# Substitutions in a nanobody designed against a Gemmatimonas Roadblock/LAMTOR2 protein

The target is a Roadblock/LAMTOR2 domain-containing protein from Gemmatimonas.

Target sequence: MATIRDLVNTLRRRDGVDAAVVLGRDGLLIDGTASDALDAEGLAAHVPPMALAAVEMGFAAQRGDFGLMVLEYSRGSVIVTSLSSDAFLLVLLQPEANLATLLYELRRHRAQLSALV

Starting nanobody, numbered sequentially along the chain: QVKLEESGGGSVQAGGSLRLSCAASGHISRLTVVGWFRQVPGKEREGVARIIVTSSIAWYADSVRDRFTISQDNAKNTVYLQMNSLKLEDTAIYYCTLADVFAGSEESNYKVWGQGTQVTVSS

Computed backbone of the complex, before any changes:
């Protein structure tokens, strides 16, 4: 992957991915797409408060730096992962999506993902 | 631009205590982590303690956990490191620094550094 747009497009091509959004630490969309029923900008705005809570948990639990979180809902999952101090990746998954494979790939390519931002 | 100034270093016998201060001039965002690193000459700097400004939640390195306490006084724009039960291996130059709350703990993410204050622990 050479660009943020390439990352978003690659993720959106995966079966069951309803949204792939890269956003800044202020919650503003950098690049991303979502299915027609979803508001990509609105989704992005929710990420920084969630990331702050995750950083706080890592401090309190002595677990170190925040990397990623997975939130399971009745109709699918949400992944939030840090790309850098300035950017996050948000991915929304339908219930049928292969969460385990996506998590493996995100962890495997973390250095490459960080380089994009 | 924010400037950081450490104070409170000095010499102390093993088992003793010191309190370091890090005074900031200028504005510190609430989405900031203020941290203490230390360096023994010839070795890499290591993180000692960090505090999230907005929530006062702290992290400690295993080697200092239960002996050191980081705290802040926002009215004075100052962060403190209370060091109790000091050991010979705590001898180092202590640096105050800051980073964005989302940046992570790697030294390269900390862009503003104080001049350092020497702590020497003797037997």
């Amino acid at each position: 992957m050479a660009t943020i747009r390439d990352l978003v497009n690659t993720l959106r091509r995966r079966d069951g991915v309803d949204a792939a959004v890269v956003l800044g630490r202020d919650g503003l969309l950098i690049d991303g797409t979502a299915s027609d029923a979803l508001d990509a900008e609105g989704l992005a705005a929710h990420v920084p408060p969630m990331a702050l809570a995750a950083v706080e948990m890592g401090f309190a639990a002595q677990r170190g730096d925040f990397g990623l979180m997975v939130l399971e809902y009745s109709r699918g999952s949400v992944i939030v992962t840090s790309l850098s101090s300035d950017a996050f990746l948000l991915v929304l998954l339908q219930p049928e999506a292969n969460l385990a494979t996506l998590l493996y790939e995100l962890r495997r390519h973390r250095a490459q993902l960080s380089a994009l931002v | 631009q924010v400037k950081l100034e450490e104070s409170g270093g000095g010499s102390v016998q093993a088992g003793g205590s010191l309190r370091l201060s890090c005074a900031a001039s200028g504005h510190i965002s609430r989405l900031t982590v203020v941290g203490w690193f230390r360096q023994v000459p010839g070795k890499e700097r290591e993180g000692v303690a960090r505090i999230i400004v907005t929530s006062s939640i702290a992290w400690y390195a295993d080697s200092v956990r239960d002996r050191f306490t980081i705290s802040q006084d926002n009215a004075k724009n100052t962060v403190y490191l209370q060091m109790n039960s000091l050991k010979l291996e705590d001898t180092a130059i202590y640096y105050c620094t800051l980073a964005d709350v989302f940046a992570g703990s790697e030294e390269s993410n900390y862009k503003v550094w104080g001049q350092g204050t020497q702590v020497t622990v003797s037997s």

All structures and effects described here are computed predictions that have not been verified by measurement.

## Round 1: D100N

With D100N in CDR3, predicted affinity rises. The aspartate forms a salt bridge with target R25; the asparagine gives this up, stays against R25 and hydrogen bonds to target D86. A neutral amide plausibly suits a site flanked by both charges better than an acid does. Binder R50 also gains a salt bridge with target D65, and binder F102 reaches target V55. D100N enters the working design.

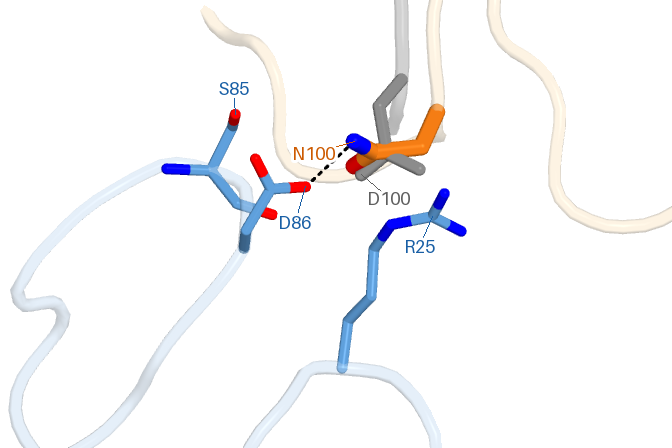
D100N beside target R25, S85 and D86, with the old side chain in gray, the new one in orange and target residues in blue. In every panel, a dashed line is a polar contact in that particular model; a bond that most other predictions lack is treated as absent in the text.

## Round 2: W59Q + F102Y

The predicted effect of W59Q + F102Y is positive. In CDR2, the glutamine lies against target F59, as the tryptophan did. In CDR3, the tyrosine keeps the ring's contacts with target R25, A51, L52 and F88, trades V55 and S85 for P48, and hydrogen bonds to the P48 backbone. Binder N100 loses its bond to target D86. The tyrosine's new bond may explain the gain, but neither substitution is tested alone. Both are carried forward.

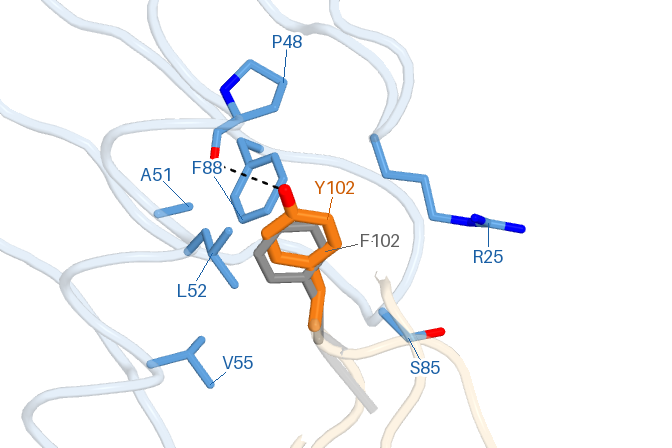
F102Y among target R25, P48, A51, L52 and F88.

## Round 3: Y102V

Y102V is expected to reduce affinity sharply. Valine retains target A51 and F88 but loses R25, P48, L52 and the backbone hydrogen bond, probably because it is too short to span the site. Binder A103 settles against target S85, while binder A58 and Y60 lose their bonds to target Q62, and binder N100 loses one it now makes to the target S85 backbone. Y102 stays.

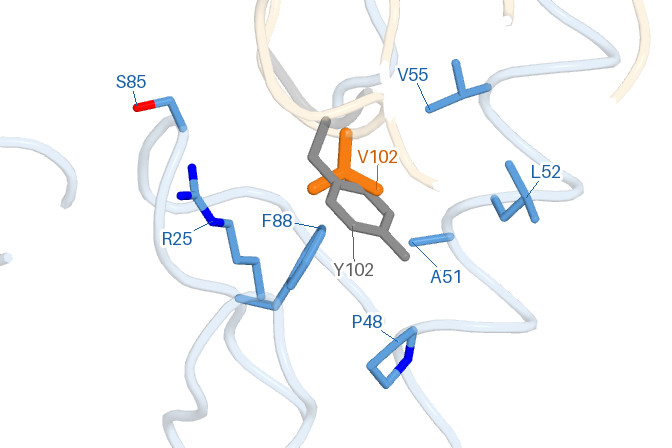
Y102V with target R25, P48, A51, L52 and F88.

## Round 4: T54R

T54R in CDR2 raises predicted affinity. Threonine only grazes target E56, whereas arginine forms a salt bridge with it and lies along target L52. A long, positively charged side chain seems well matched to this helix, where an acid sits near a hydrophobic residue. R54 joins the working design.

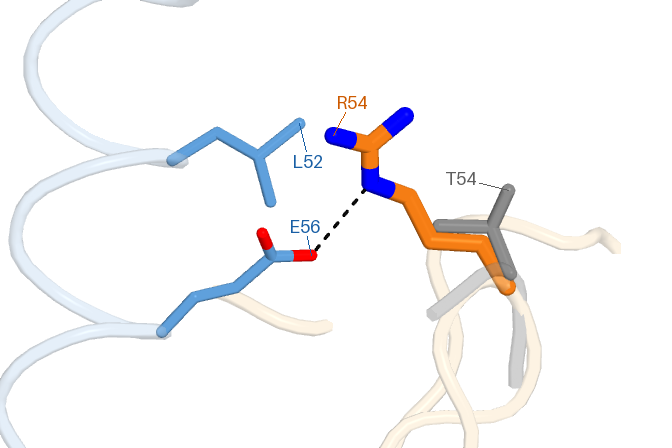
T54R next to target L52 and E56.

## Round 5: A58E + S105L

Predicted affinity falls steeply with A58E + S105L. Beforehand, the backbone of A58 in CDR2 bonds to target Q62, and S105 in CDR3 bonds to target D65 through both backbone and side chain. The variant cannot be placed reliably on the target, so its contacts are unknown. Leucine has no hydroxyl to offer D65, but the glutamate could also be responsible. Neither is kept.

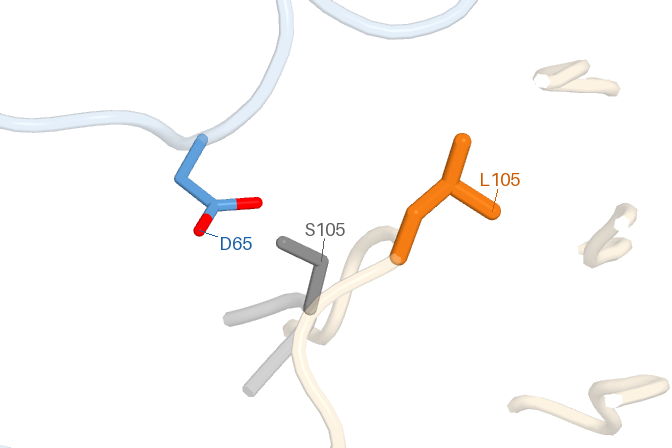
S105L near target D65, with the variant laid onto the earlier design's pose.

## Round 6: A58Q

A58Q leaves predicted affinity essentially unchanged. Glutamine makes the same hydrogen bond to target Q62 as alanine, as is reasonable for a bond formed by the binder's backbone. The position evidently has room for a longer side chain, although this says little about a charged one. The working design retains A58.

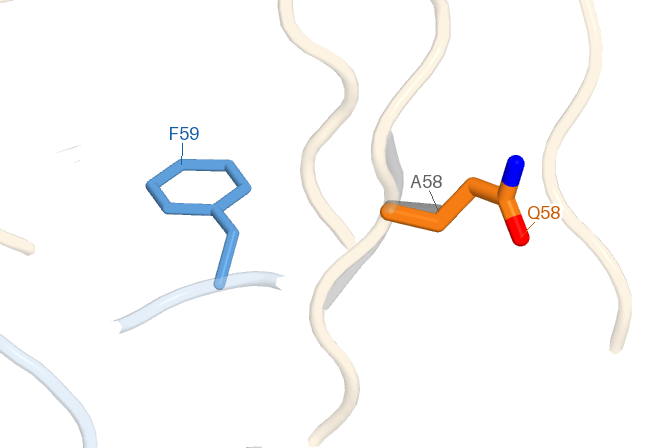
A58Q near target F59.

## Round 7: R50L + N100K

For R50L + N100K, the predicted effect is strongly negative. Leucine at CDR2 position 50 still touches target F59 but cannot form the salt bridge with target D65. Lysine at 100 pairs with target D86, yet loses the bond to the target S85 backbone and brings positive charge close to target R25. Binder Y102 also loses contact with target P48. The missing salt bridge, the repulsion or both could be at fault, and the pair is discarded.

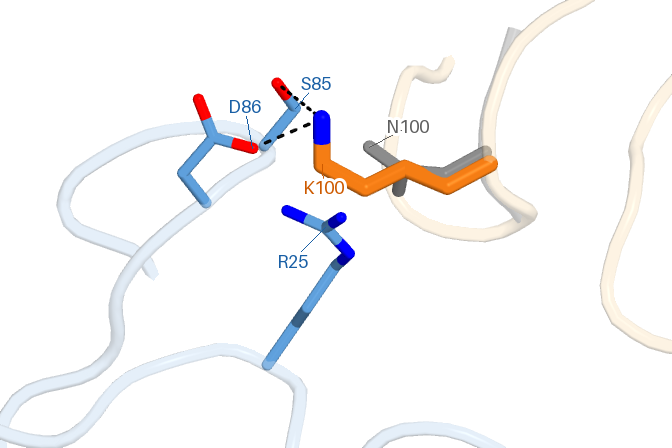
N100K among target R25, S85 and D86.

## Round 8: I57Y

I57Y in CDR2 has little effect on predicted affinity. Tyrosine covers target E56, F59 and A60 just as isoleucine does, so its extra bulk appears to add little. Nearby, binder R54 packs more closely with target E56, and the framework bond to target Q62 passes from binder Y60 to binder R65. I57 remains.

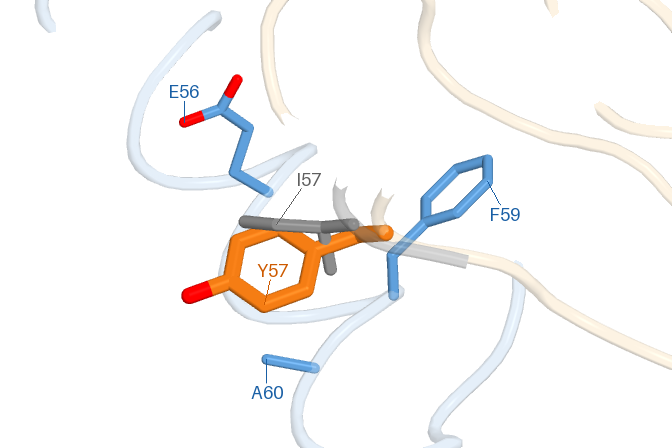
I57Y against target E56, F59 and A60.

## Round 9: L31D

The predicted effect of L31D in CDR1 is neutral. Leucine rests on target L52, while aspartate makes no lasting contact with the target. Binder R54 also loses its packing on target L52 and its salt bridge with target E56. The contacts do not explain why these losses cost so little. L31 is retained.

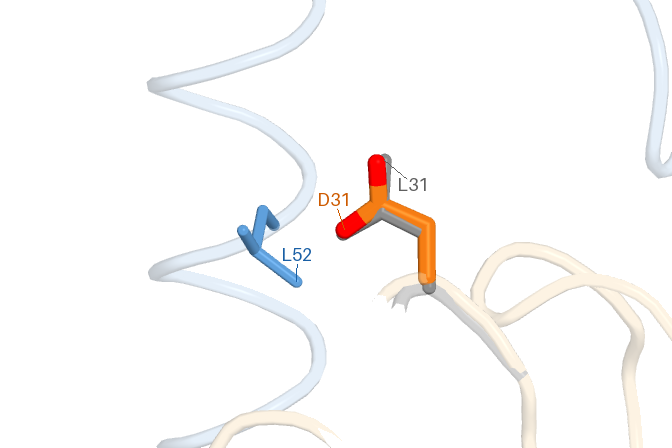
L31D near target L52.

## Round 10: N100V

Predicted affinity falls with N100V. Valine touches target R25 and S85, but its hydrocarbon side chain cannot replace the asparagine's hydrogen bond to the S85 backbone. Binder Y102 loses contact with target P48 as well. This suggests that position 100 needs a polar group as well as a suitable size, and N100 stays.

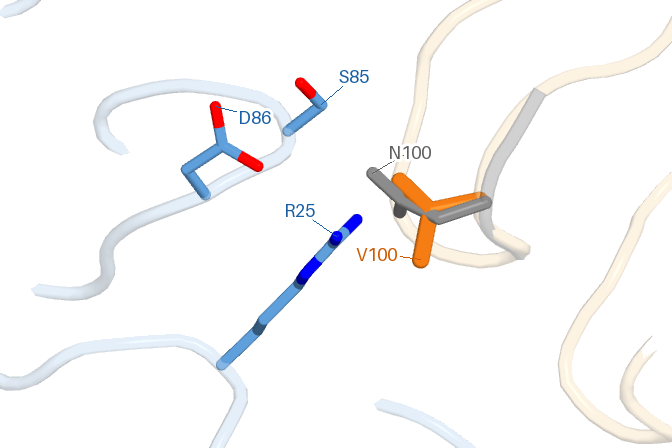
N100V with target R25, S85 and D86.

## Round 11: R54K

R54K is expected to leave affinity about where it is. Lysine keeps the arginine's contact with target L52 but forms no salt bridge with target E56. Together with round 9, this suggests that the specific ion pair is dispensable, and that length or general positive charge may account for the gain over threonine. The working design keeps R54.

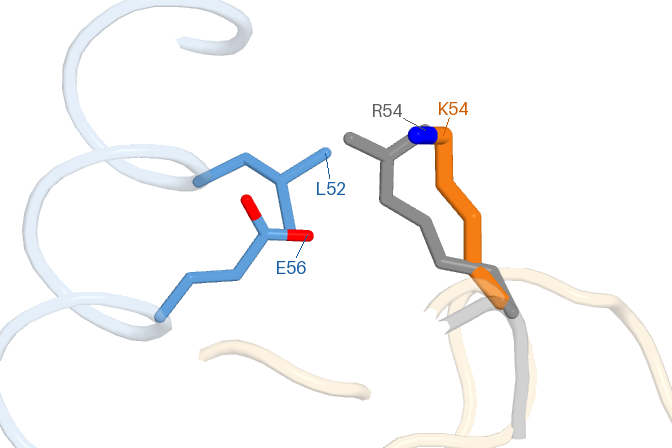
R54K beside target L52 and E56.

## Round 12: I52T + V101N

I52T + V101N lowers predicted affinity substantially. In CDR2, isoleucine contacts target E56 and F59, while threonine reaches only F59. In CDR3, valine sits against target L52, while asparagine merely brushes target L52 and V55. Both substitutions put polar groups against a largely hydrophobic helix face and loosen the packing, a likely cause of the loss, though their shares cannot be separated. Neither is adopted.

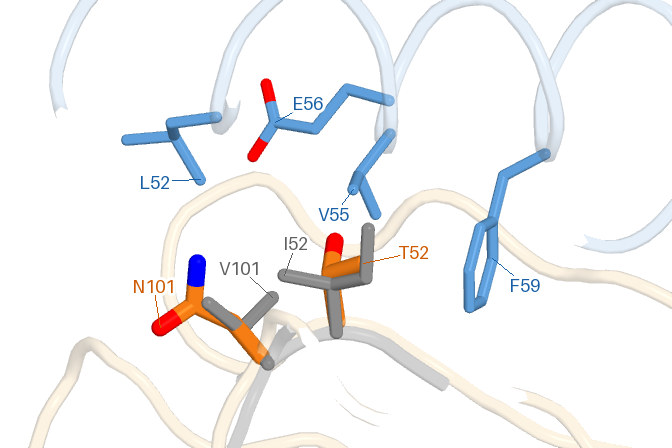
I52T + V101N facing target L52, V55, E56 and F59.

## Round 13: A103L

A103L in CDR3 brings a large drop in predicted affinity. Leucine presses against target S85, which alanine hardly reaches. At the same time, binder N100 loses its bond to the S85 backbone and binder Y102 loses the contact it now has with that residue. The larger side chain appears to crowd out more useful interactions, so A103 is kept.

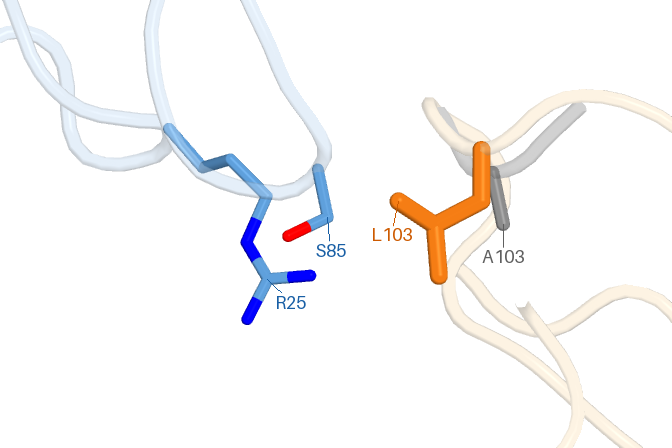
A103L near target R25 and S85.

## Round 14: I52Y

I52Y is expected to reduce affinity markedly. Tyrosine preserves the isoleucine's contacts with target E56 and F59 and adds a hydrogen bond to E56. Its neighbors suffer, however: binder R50 leaves target F59, binder R54 leaves target L52, and binder S55 loses its own bond to target E56. The ring is probably too bulky for this part of CDR2. I52 remains.

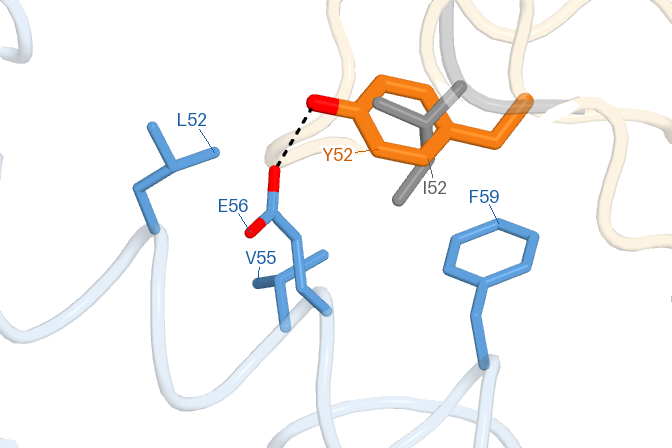
I52Y with target L52, V55, E56 and F59.

## Round 15: N100H + A103T

The predicted effect of N100H + A103T is negative. Histidine stays against target R25 but lacks the bond to the target S85 backbone, and binder Y102 again loses target P48. Threonine, like alanine, scarcely touches target S85. The pattern resembles that of N100V, which points toward position 100 without ruling out the threonine. Both substitutions are dropped.

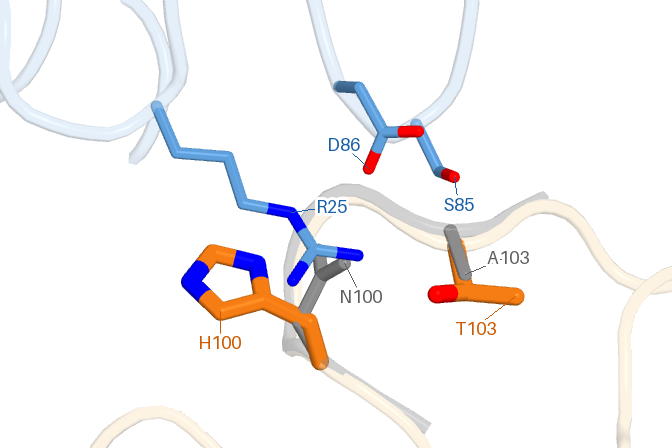
N100H + A103T near target R25, S85 and D86.

## Round 16: Y102N

With Y102N, predicted affinity falls sharply. Asparagine touches only target S85 and F88, giving up R25, P48, A51, L52 and the bond to the P48 backbone. Like valine, this short side chain presumably leaves much of the site empty. The working design keeps Y102.

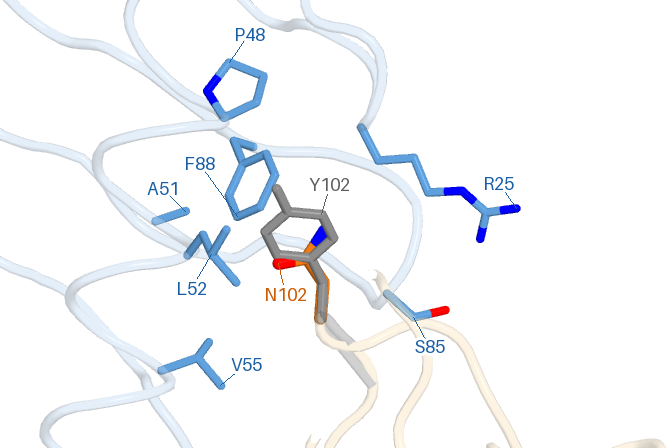
Y102N among target R25, P48, A51, L52, S85 and F88.

## Round 17: R54S + Y102L

R54S + Y102L has a large negative predicted effect. Serine loses target L52 and the salt bridge, only skimming target E56. Leucine keeps most of the tyrosine's packing but loses target S85 and the bond to the target P48 backbone.

Elsewhere, binder L31 leaves target L52, and binder S55 and Q59 lose bonds to target E56 and the target G64 backbone, respectively. Binder N109 gains a bond to target S85. Either substitution could drive the decline, and neither is carried forward.

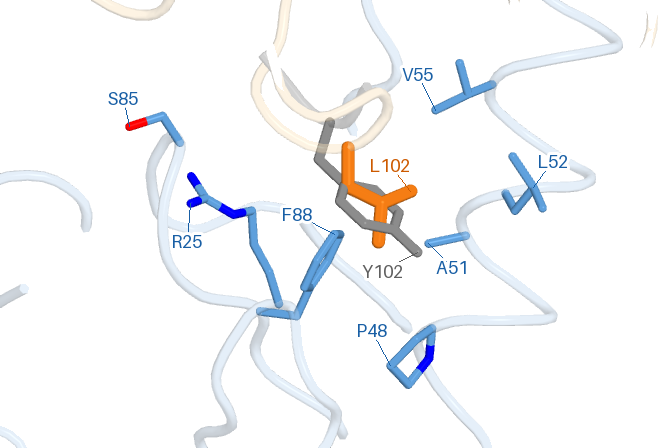
Y102L with target R25, P48, A51, L52 and F88.

## Round 18: Y102Q

Y102Q greatly reduces predicted affinity. Glutamine preserves the hydrogen bond to the target P48 backbone, but of the ring's packing partners it retains only target F88. Binder N100 also loses its bond to the target S85 backbone. The P48 bond thus seems insufficient without the broad surface of the ring, and Y102 stays.

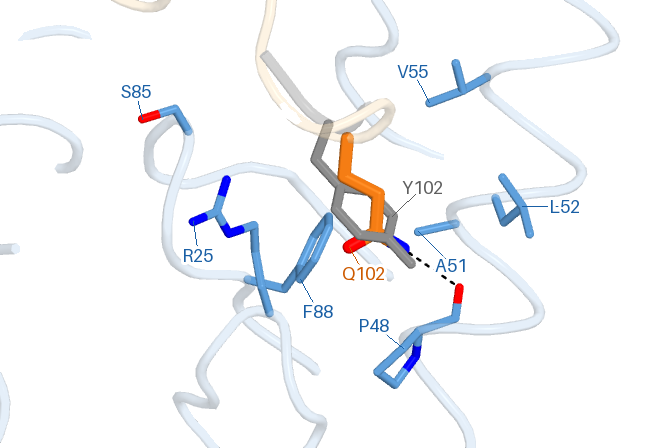
Y102Q beside target P48, A51, L52 and F88.

## Round 19: I57T

Predicted affinity holds roughly steady with I57T. Threonine keeps target F59 and A60 and replaces packing against target E56 with a hydrogen bond, while binder Q59 gains a bond to the target G58 backbone. As in round 8, position 57 appears tolerant. I57 is retained.

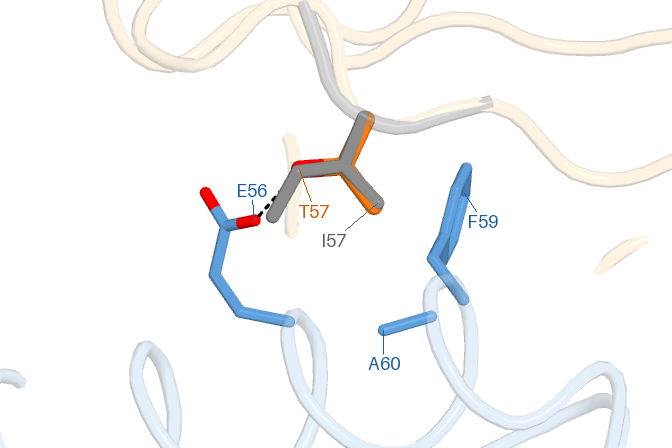
I57T against target E56, F59 and A60.

## The final design and what the target favors

The best design overall is the working design from round 4, carrying T54R + W59Q + D100N + F102Y. Its predicted affinity is far higher than that of the starting nanobody, and its interface is modeled with confidence.

Final sequence: QVKLEESGGGSVQAGGSLRLSCAASGHISRLTVVGWFRQVPGKEREGVARIIVRSSIAQYADSVRDRFTISQDNAKNTVYLQMNSLKLEDTAIYYCTLANVYAGSEESNYKVWGQGTQVTVSS

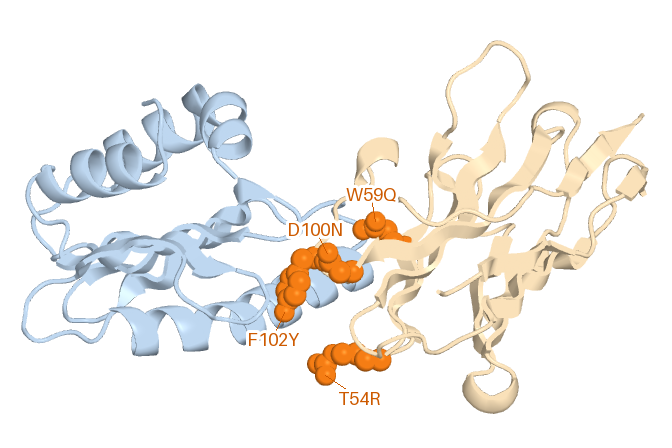
The final complex, with the target in pale blue, the binder in pale orange and the side chains that differ from the start as orange spheres.

In CDR3, the predictions favor an aromatic ring at binder position 102, spanning target R25, P48, A51, L52 and F88. Tyrosine also reaches the P48 backbone, and every variant without a ring here fares much worse. Binder position 100 is best served by a neutral asparagine that bonds to the target S85 backbone, and position 103 by a small residue that leaves room for it.

Along the target helix bearing L52, E56 and F59, the predictions favor compact hydrophobic side chains at binder positions 52 and 101 and a long, basic one at 54. They also support keeping binder R50 and S105 opposite target D65, although the evidence for these two and for V101 comes only from paired substitutions. Binder positions 31, 57 and 58 accept the single substitutions tried, with no clear predicted gain.

The changes to avoid are shrinking binder position 102, adding bulk at 52 or 103, and making 100 hydrophobic or charged. A new contact or hydrogen bond is not expected to enhance affinity when it displaces the interactions of neighboring residues.